The target is pyrroloquinoline quinone biosynthesis protein D from Nocardia, or possibly one domain of it.

Target sequence: MTVSEASVPRLRAGVRLARDAARGDLALLPEGVVVLNDTAAAVLALCDGSSSVGRIVERLAAEYDGVRMTDVSELLERLARRRVVALDG

Starting minibinder sequence: NEEKKDFPFPFDDIQVISGEEFFENAMKEAAKRNPEKLKKIEEIYREYKKGGPDTVWVLYKLIQ

The two are predicted to dock like this:
Amino acid sequence: MTVSEASVPRLRAGVRLARDAARGDLALLPEGVVVLNDTAAAVLALCDGSSSVGRIVERLAAEYDGVRMTDVSELLERLARRRVVALDG
Amino acid sequence: NEEKKDFPFPFDDIQVISGEEFFENAMKEAAKRNPEKLKKIEEIYREYKKGGPDTVWVLYKLIQ
């Protein structure tokens, strides 16, 4: 699947986000645990089913330097393949 | 005077821990340090193996 700036990501059903001192940021899925890096955690926090990828990039750029649409899109494709997110649009 | 972080790219591998591994590790740890929790973890693991929803989350909350 190709992610575009118009795509609207949301967490898949049964996925919960958590943070813990031992492992950092996690996505808890019905089938297991995905350990997130800071990038994945920041993107997933904005995957509310109402914000396009373009909007998410804009929001990230307010807090981070070097945010590129292509990087965010590639991350979302990887998370979708791991069943963390679904992409609408 | 707020300082932005660099966006931490490239994509470091996102690690996946299977539900089986997560439960088995929790049972080993409980057997050593919190044996009173072991029976409860085993009950949740039985529900996980039956496909019970949310059991990974329930375990995570229990072992905090």

All structures and binding effects described here come from computed predictions rather than measurements.

Problem: What happens when Lys4Met removes a charge from the binder's opening loop?

Solution: Predicted binding hardly changes. Lys4 hydrogen-bonds to the backbone of target Ala61 and lies along Ala62 to Asp65, whereas methionine keeps only target Glu63 and Tyr64. The lost contacts seem to count for little. The starting design remains the parent, the best design so far, on which each step builds.

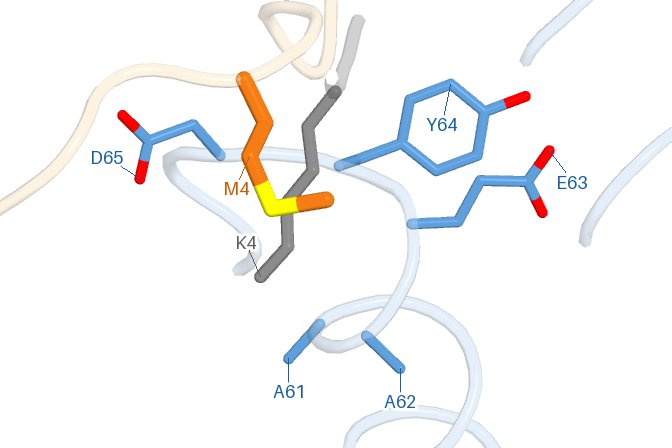
Lys4Met beside target Ala61 to Asp65, with the old side chain gray, the new one orange and target residues blue. Throughout, dashed lines are the polar contacts of just the one model drawn; the discussion ignores those that don't recur across predictions.

Problem: How does the binder fare with Phe11His in that loop and Phe22Leu in its first helix?

Solution: Predicted affinity falls sharply. Phe11 rests against target Glu74 and Arg78, and Phe22 against target Val33, but histidine only grazes Arg78 and leucine only grazes Val33. Lost packing is a plausible cause, though the two effects cannot be separated. The parent stays.

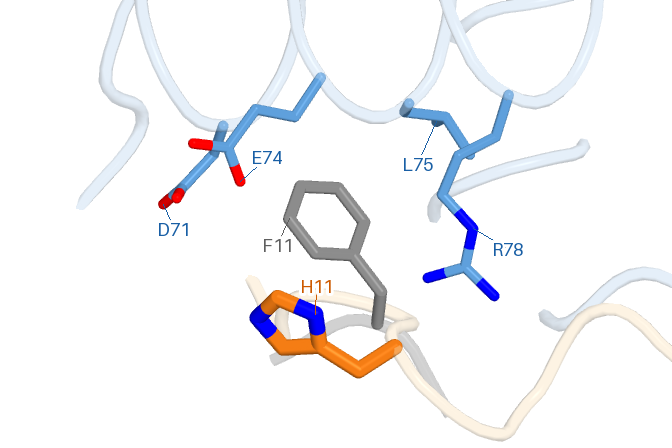
Phe11His with target Asp71, Glu74, Leu75 and Arg78.

Problem: What does Ile14Phe do, in the loop just before the binder's strand?

Solution: It is predicted to boost binding. Isoleucine contacts only target Ala40, while the larger ring also reaches target Val34, Leu75 and Leu79. Covering more of this nonpolar patch probably explains the gain, and Ile14Phe is carried forward.

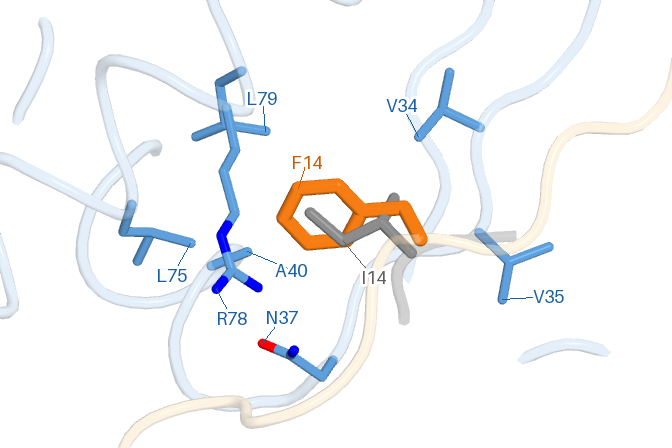
Ile14Phe among target Val34, Ala40, Leu75 and Leu79.

Problem: What follows from Pro10Leu and Asp12His in the binder's loop, with Ser18His in its strand?

Solution: The modelled interaction gets much weaker. Pro10's packing against target Asn37 and Thr39 shrinks to a light touch on Asn37, and the hydrogen bond from Asp12's backbone to target Arg78 disappears. Binder position 18 remains peripheral. Proline restricts backbone motion, so replacing it may loosen the loop, but that effect is not isolated. None is kept.

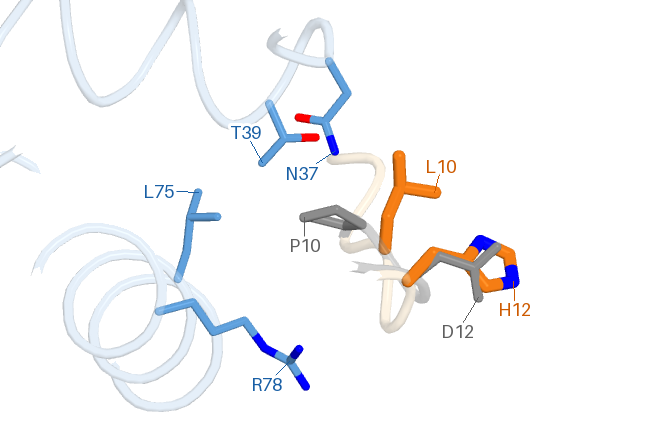
Pro10Leu and Asp12His near target Asn37, Thr39, Leu75 and Arg78.

Problem: How does Phe7Gln, in the binder's opening loop, compare with the parent?

Solution: Predicted binding is weaker. Phe7 sits among target Thr39, Leu60, Tyr64, Val67 and Val72, and hydrogen-bonds backbone to backbone with target Asp65. Glutamine retains only Tyr64, and binder Lys4 also loses contacts, although Phe9 gains some. A polar amide appears poorly suited to this largely hydrophobic pocket, and the parent keeps Phe7.

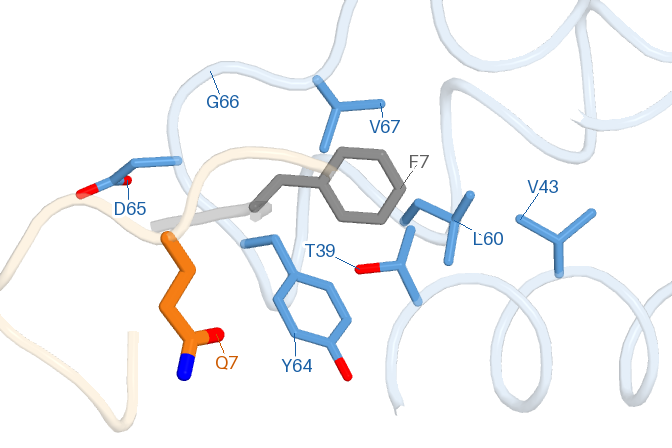
Phe7Gln with target Thr39, Leu60, Tyr64 and Val67.

Problem: What if the binder takes Phe9Asn in the loop and Tyr60Phe in its third helix?

Solution: Predicted affinity stays about level. Binder position 9 exchanges packing against target Asp71, Glu74 and Leu75 for a backbone hydrogen bond to target Asn37. Phe60, lacking the hydroxyl, loses a hydrogen bond to target Asp20 but still covers Ala18, Asp20, Leu26 and Leu28. Gains and losses may offset each other. The parent is unchanged.

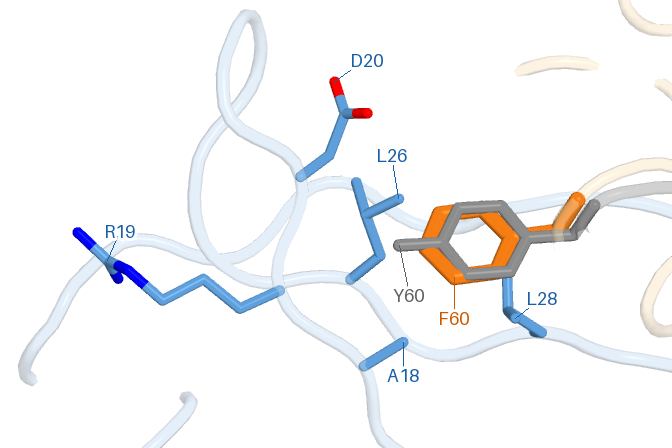
Tyr60Phe beside target Ala18, Asp20, Leu26 and Leu28.

Problem: What comes of Ser18Tyr in the binder's strand with Tyr48Leu in its second helix?

Solution: The pair is predicted to diminish binding greatly. In the parent, both residues merely skim the target around Glu31. The variant cannot be placed reliably on the target, so contacts cannot explain the result. Neither substitution is kept.

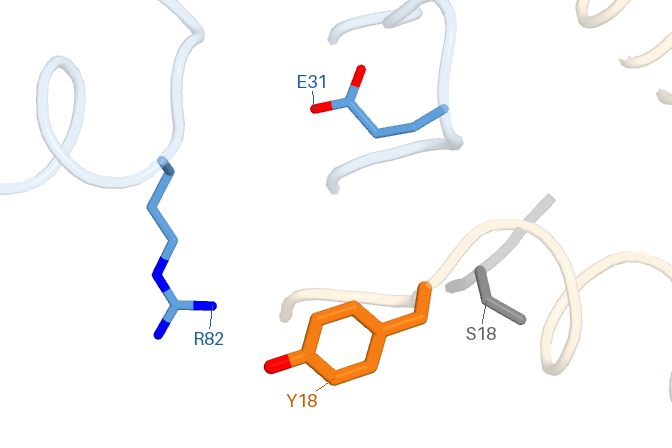
Ser18Tyr with target Glu31 and Arg82.

Problem: How do Lys4His and Pro10Thr in the binder's loop combine with Phe22Val in its first helix?

Solution: Predicted affinity falls steeply. His4 hydrogen-bonds to target Asp65 and the Ala62 backbone, and Val22 still meets target Val33. However, Thr10 loses target Thr39, and binder Phe7, Phe9 and Val56 each give up some packing. A looser loop or the missing ring at position 22 could contribute, though the contacts do not settle it. The parent stands.

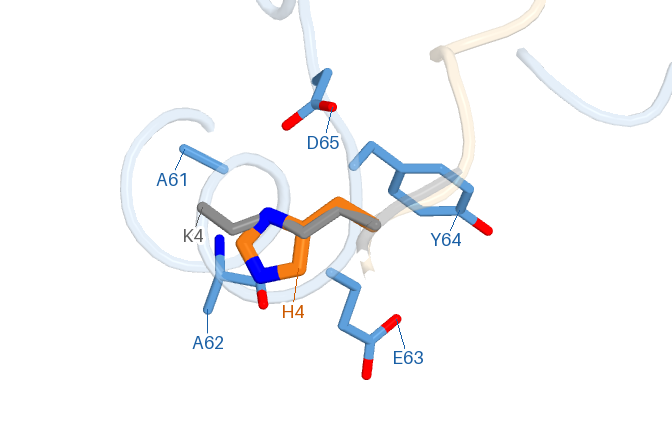
Lys4His alongside target Ala61 to Asp65.

Problem: What is the effect of Asp12Ala in the binder's loop, plus Val56Tyr and Tyr60Leu in its third helix?

Solution: Predicted binding is far weaker. Ala12 lacks the backbone hydrogen bond to target Arg78, and Leu60 no longer reaches target Ala18 or Leu28, nor hydrogen-bonds to Asp20. Tyr56 adds target Val33, so an extra contact need not mean a better design. Leucine may cover this surface less well than a ring does, but any of the three could be responsible. All are dropped.

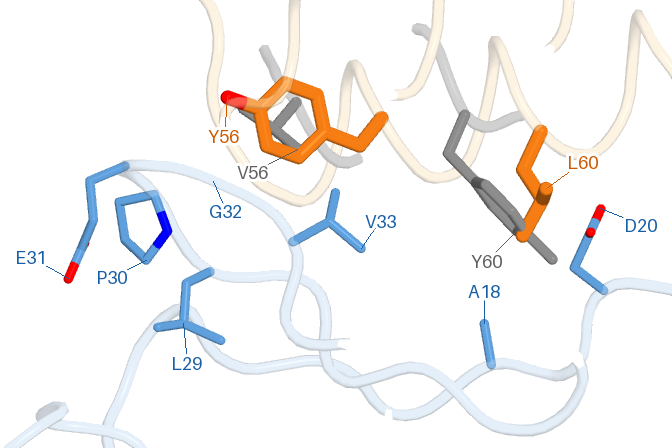
Tyr60Leu and Val56Tyr near target Ala18, Asp20, Gly32 and Val33.

Problem: Where do the loop substitutions Phe9Met and Phe14Tyr leave the binder?

Solution: The modelled interaction gets weaker. Met9 retains only target Asp71, and Tyr14 only target Leu75, losing Val34, Ala40 and Leu79. A hydroxyl is costly to bury among nonpolar groups, which may displace the ring, although Met9 could share the blame. The parent is retained.

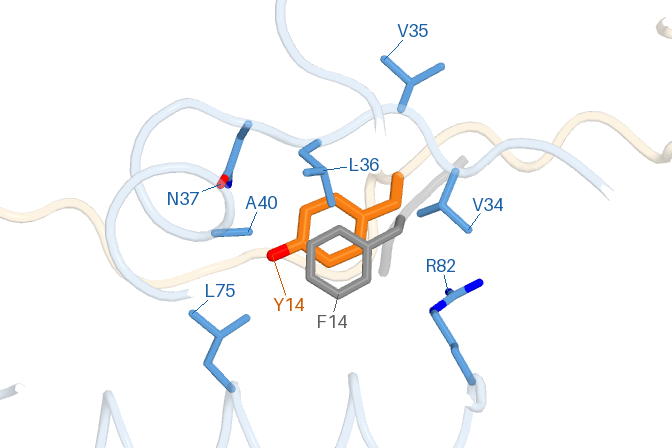
Phe14Tyr with target Val34, Leu36, Ala40 and Leu75.

Problem: What about Ile17His in the binder's strand and Trp57Gln in its third helix?

Solution: Together they are predicted to diminish binding severely. His17 preserves the backbone pairing with target Val33, while Gln57 swaps tryptophan's packing against target Arg16 and Leu28 for a hydrogen bond to Arg16. Binder Asp54 loses its salt bridge to that arginine, and Gly19 its backbone bond to target Glu31. These losses seem to outweigh new packing in the loop, and the parent stays.

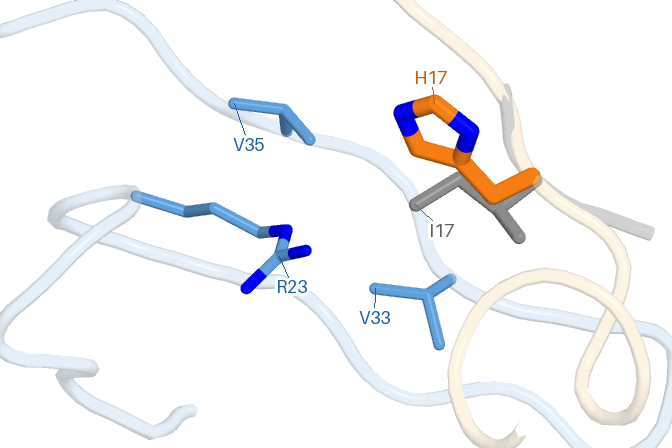
Ile17His beside target Arg23, Val33 and Val35.

Problem: How does the binder respond to Asp13Glu and Phe14Leu in the loop, with Val56Ala in the third helix?

Solution: Predicted affinity falls a long way. Asp13 forms salt bridges with target Arg78 and Arg82, and the longer glutamate makes neither despite its equal charge. Leu14 keeps only target Val34, while Ala56 holds target Leu28 and trades Gly32 for Leu29. The broken charge pairs may matter, but this step cannot apportion the loss. Nothing is carried forward.

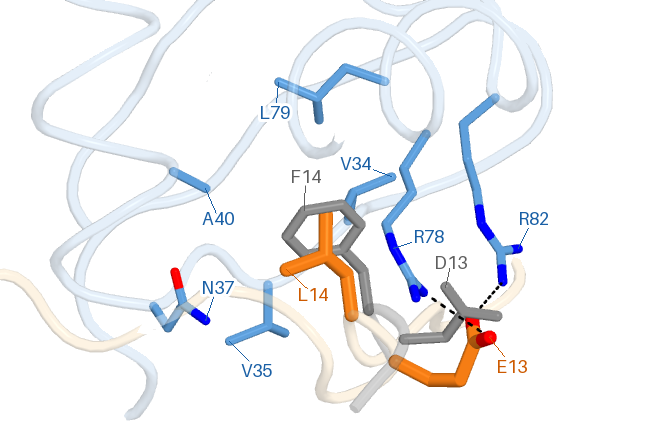
Phe14Leu and Asp13Glu with target Val34, Ala40, Arg78 and Arg82.

Problem: What do Phe22Tyr and Asn25Gln do in the binder's first helix?

Solution: Predicted binding is stronger. Tyr22 stays against target Val33 and adds target Arg23, to which Gln25 hydrogen-bonds, whereas the shorter asparagine has no lasting contact. Binder Ile17 also meets this arginine, and Tyr60 shifts its hydrogen bond from target Asp20 to the Arg19 backbone. Engaging Arg23 probably helps, with the credit going to the pair. Both join Ile14Phe in the new parent.

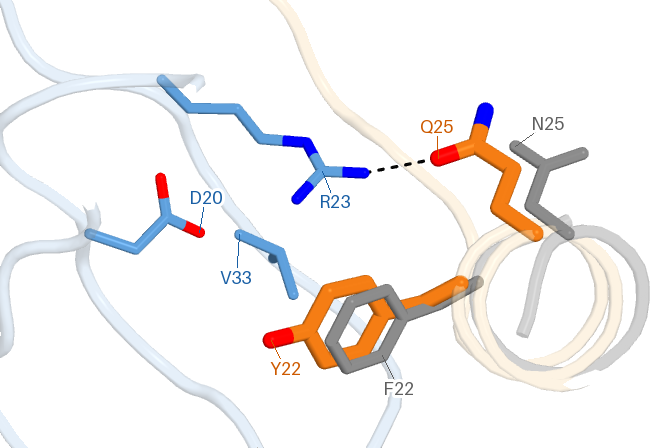
Phe22Tyr and Asn25Gln near target Asp20, Arg23 and Val33.

Problem: What happens when Asp12Gly removes a side chain from the binder's loop?

Solution: The modelled interaction is essentially unchanged. In this parent Asp12 only brushes target Arg78, and glycine lightly touches Arg78 and Asn37. The side chain appears dispensable here, but without a gain the parent stays.

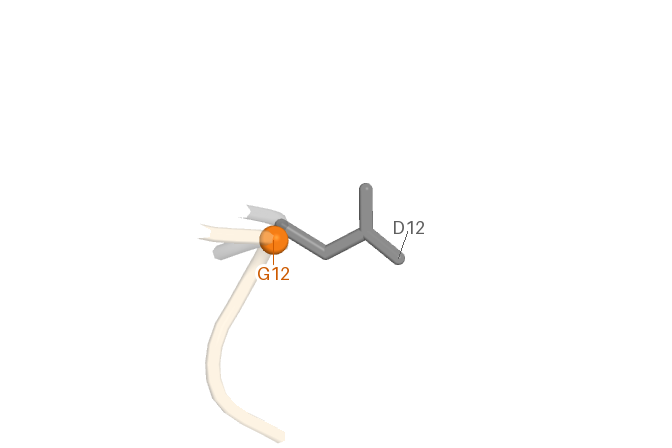
Asp12Gly, with no target residue close enough to be drawn.

Problem: How does Trp57Tyr play out in the binder's third helix?

Solution: Predicted affinity holds roughly steady. Both rings lie against target Arg16 and Leu28, which suggests that the smaller aromatic face suffices. Glutamine, by contrast, lacks that packing. The parent keeps Trp57.

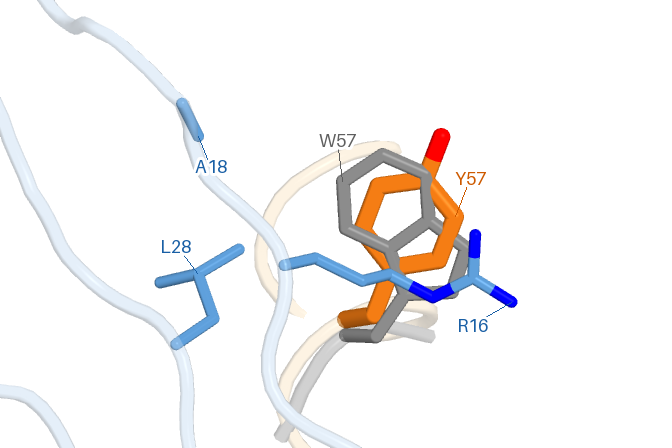
Trp57Tyr with target Arg16, Ala18 and Leu28.

Problem: What results from Phe7Leu, Phe11Ser and Phe14Leu, all in the binder's opening loop?

Solution: Predicted affinity rises. Leu7 keeps the backbone bond to target Asp65 and the pocket contacts except Val72. Ser11, like Phe11 in this parent, scarcely meets target Arg78. Leu14 lies against target Val34 and Leu36, while binder Phe9 gains target Thr39, Val72 and Leu75, perhaps because smaller neighbors let it settle. Phe14Leu also appears in a much poorer variant, so its company seems to matter, and no single substitution earns the credit. All three are kept.

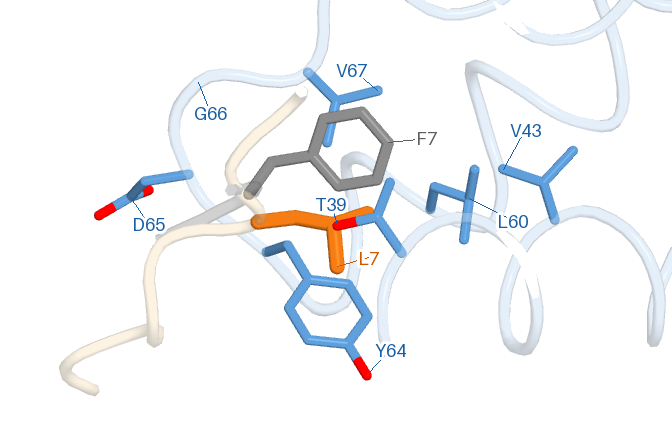
Phe7Leu among target Thr39, Leu60, Tyr64 and Val67.

This design is the best overall, with far stronger predicted binding than the start. It carries Phe7Leu, Phe11Ser, Ile14Leu (by way of phenylalanine), Phe22Tyr and Asn25Gln.

Final sequence: NEEKKDLPFPSDDLQVISGEEYFEQAMKEAAKRNPEKLKKIEEIYREYKKGGPDTVWVLYKLIQ

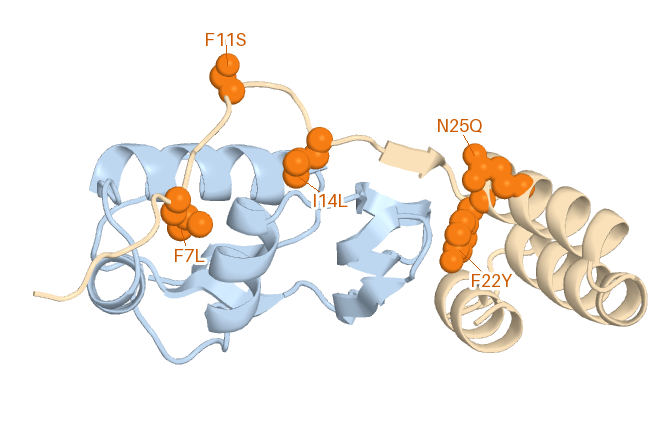
The final complex, with the target pale blue, the binder pale orange and side chains that differ from the start as orange spheres.

The predictions favor a binder loop with hydrophobic side chains at position 7, facing target Leu60, Tyr64 and Val67, and at position 14, facing target Val34. Phenylalanine or leucine can serve, apparently depending on the neighbors. Binder residues 15, 17 and 19 pair their backbones with target Val35, Val33 and Glu31. Aromatic rings appear preferred at binder position 22, by target Val33, and at 57 and 60, by target Leu28. The best model also gives the target's arginines partners: binder Asp13 for Arg82, Asp54 for Arg16, and Tyr22 with Gln25 for Arg23.

Binder positions 4 and 12 tolerate methionine and glycine, respectively, and position 11 needs no ring in the final loop. The predictions argue against polar glutamine at position 7. More tentatively, since these changes come only in combinations, they discourage replacing Pro10, lengthening Asp13, placing tyrosine at 14, or removing the rings at 22, 57 and 60.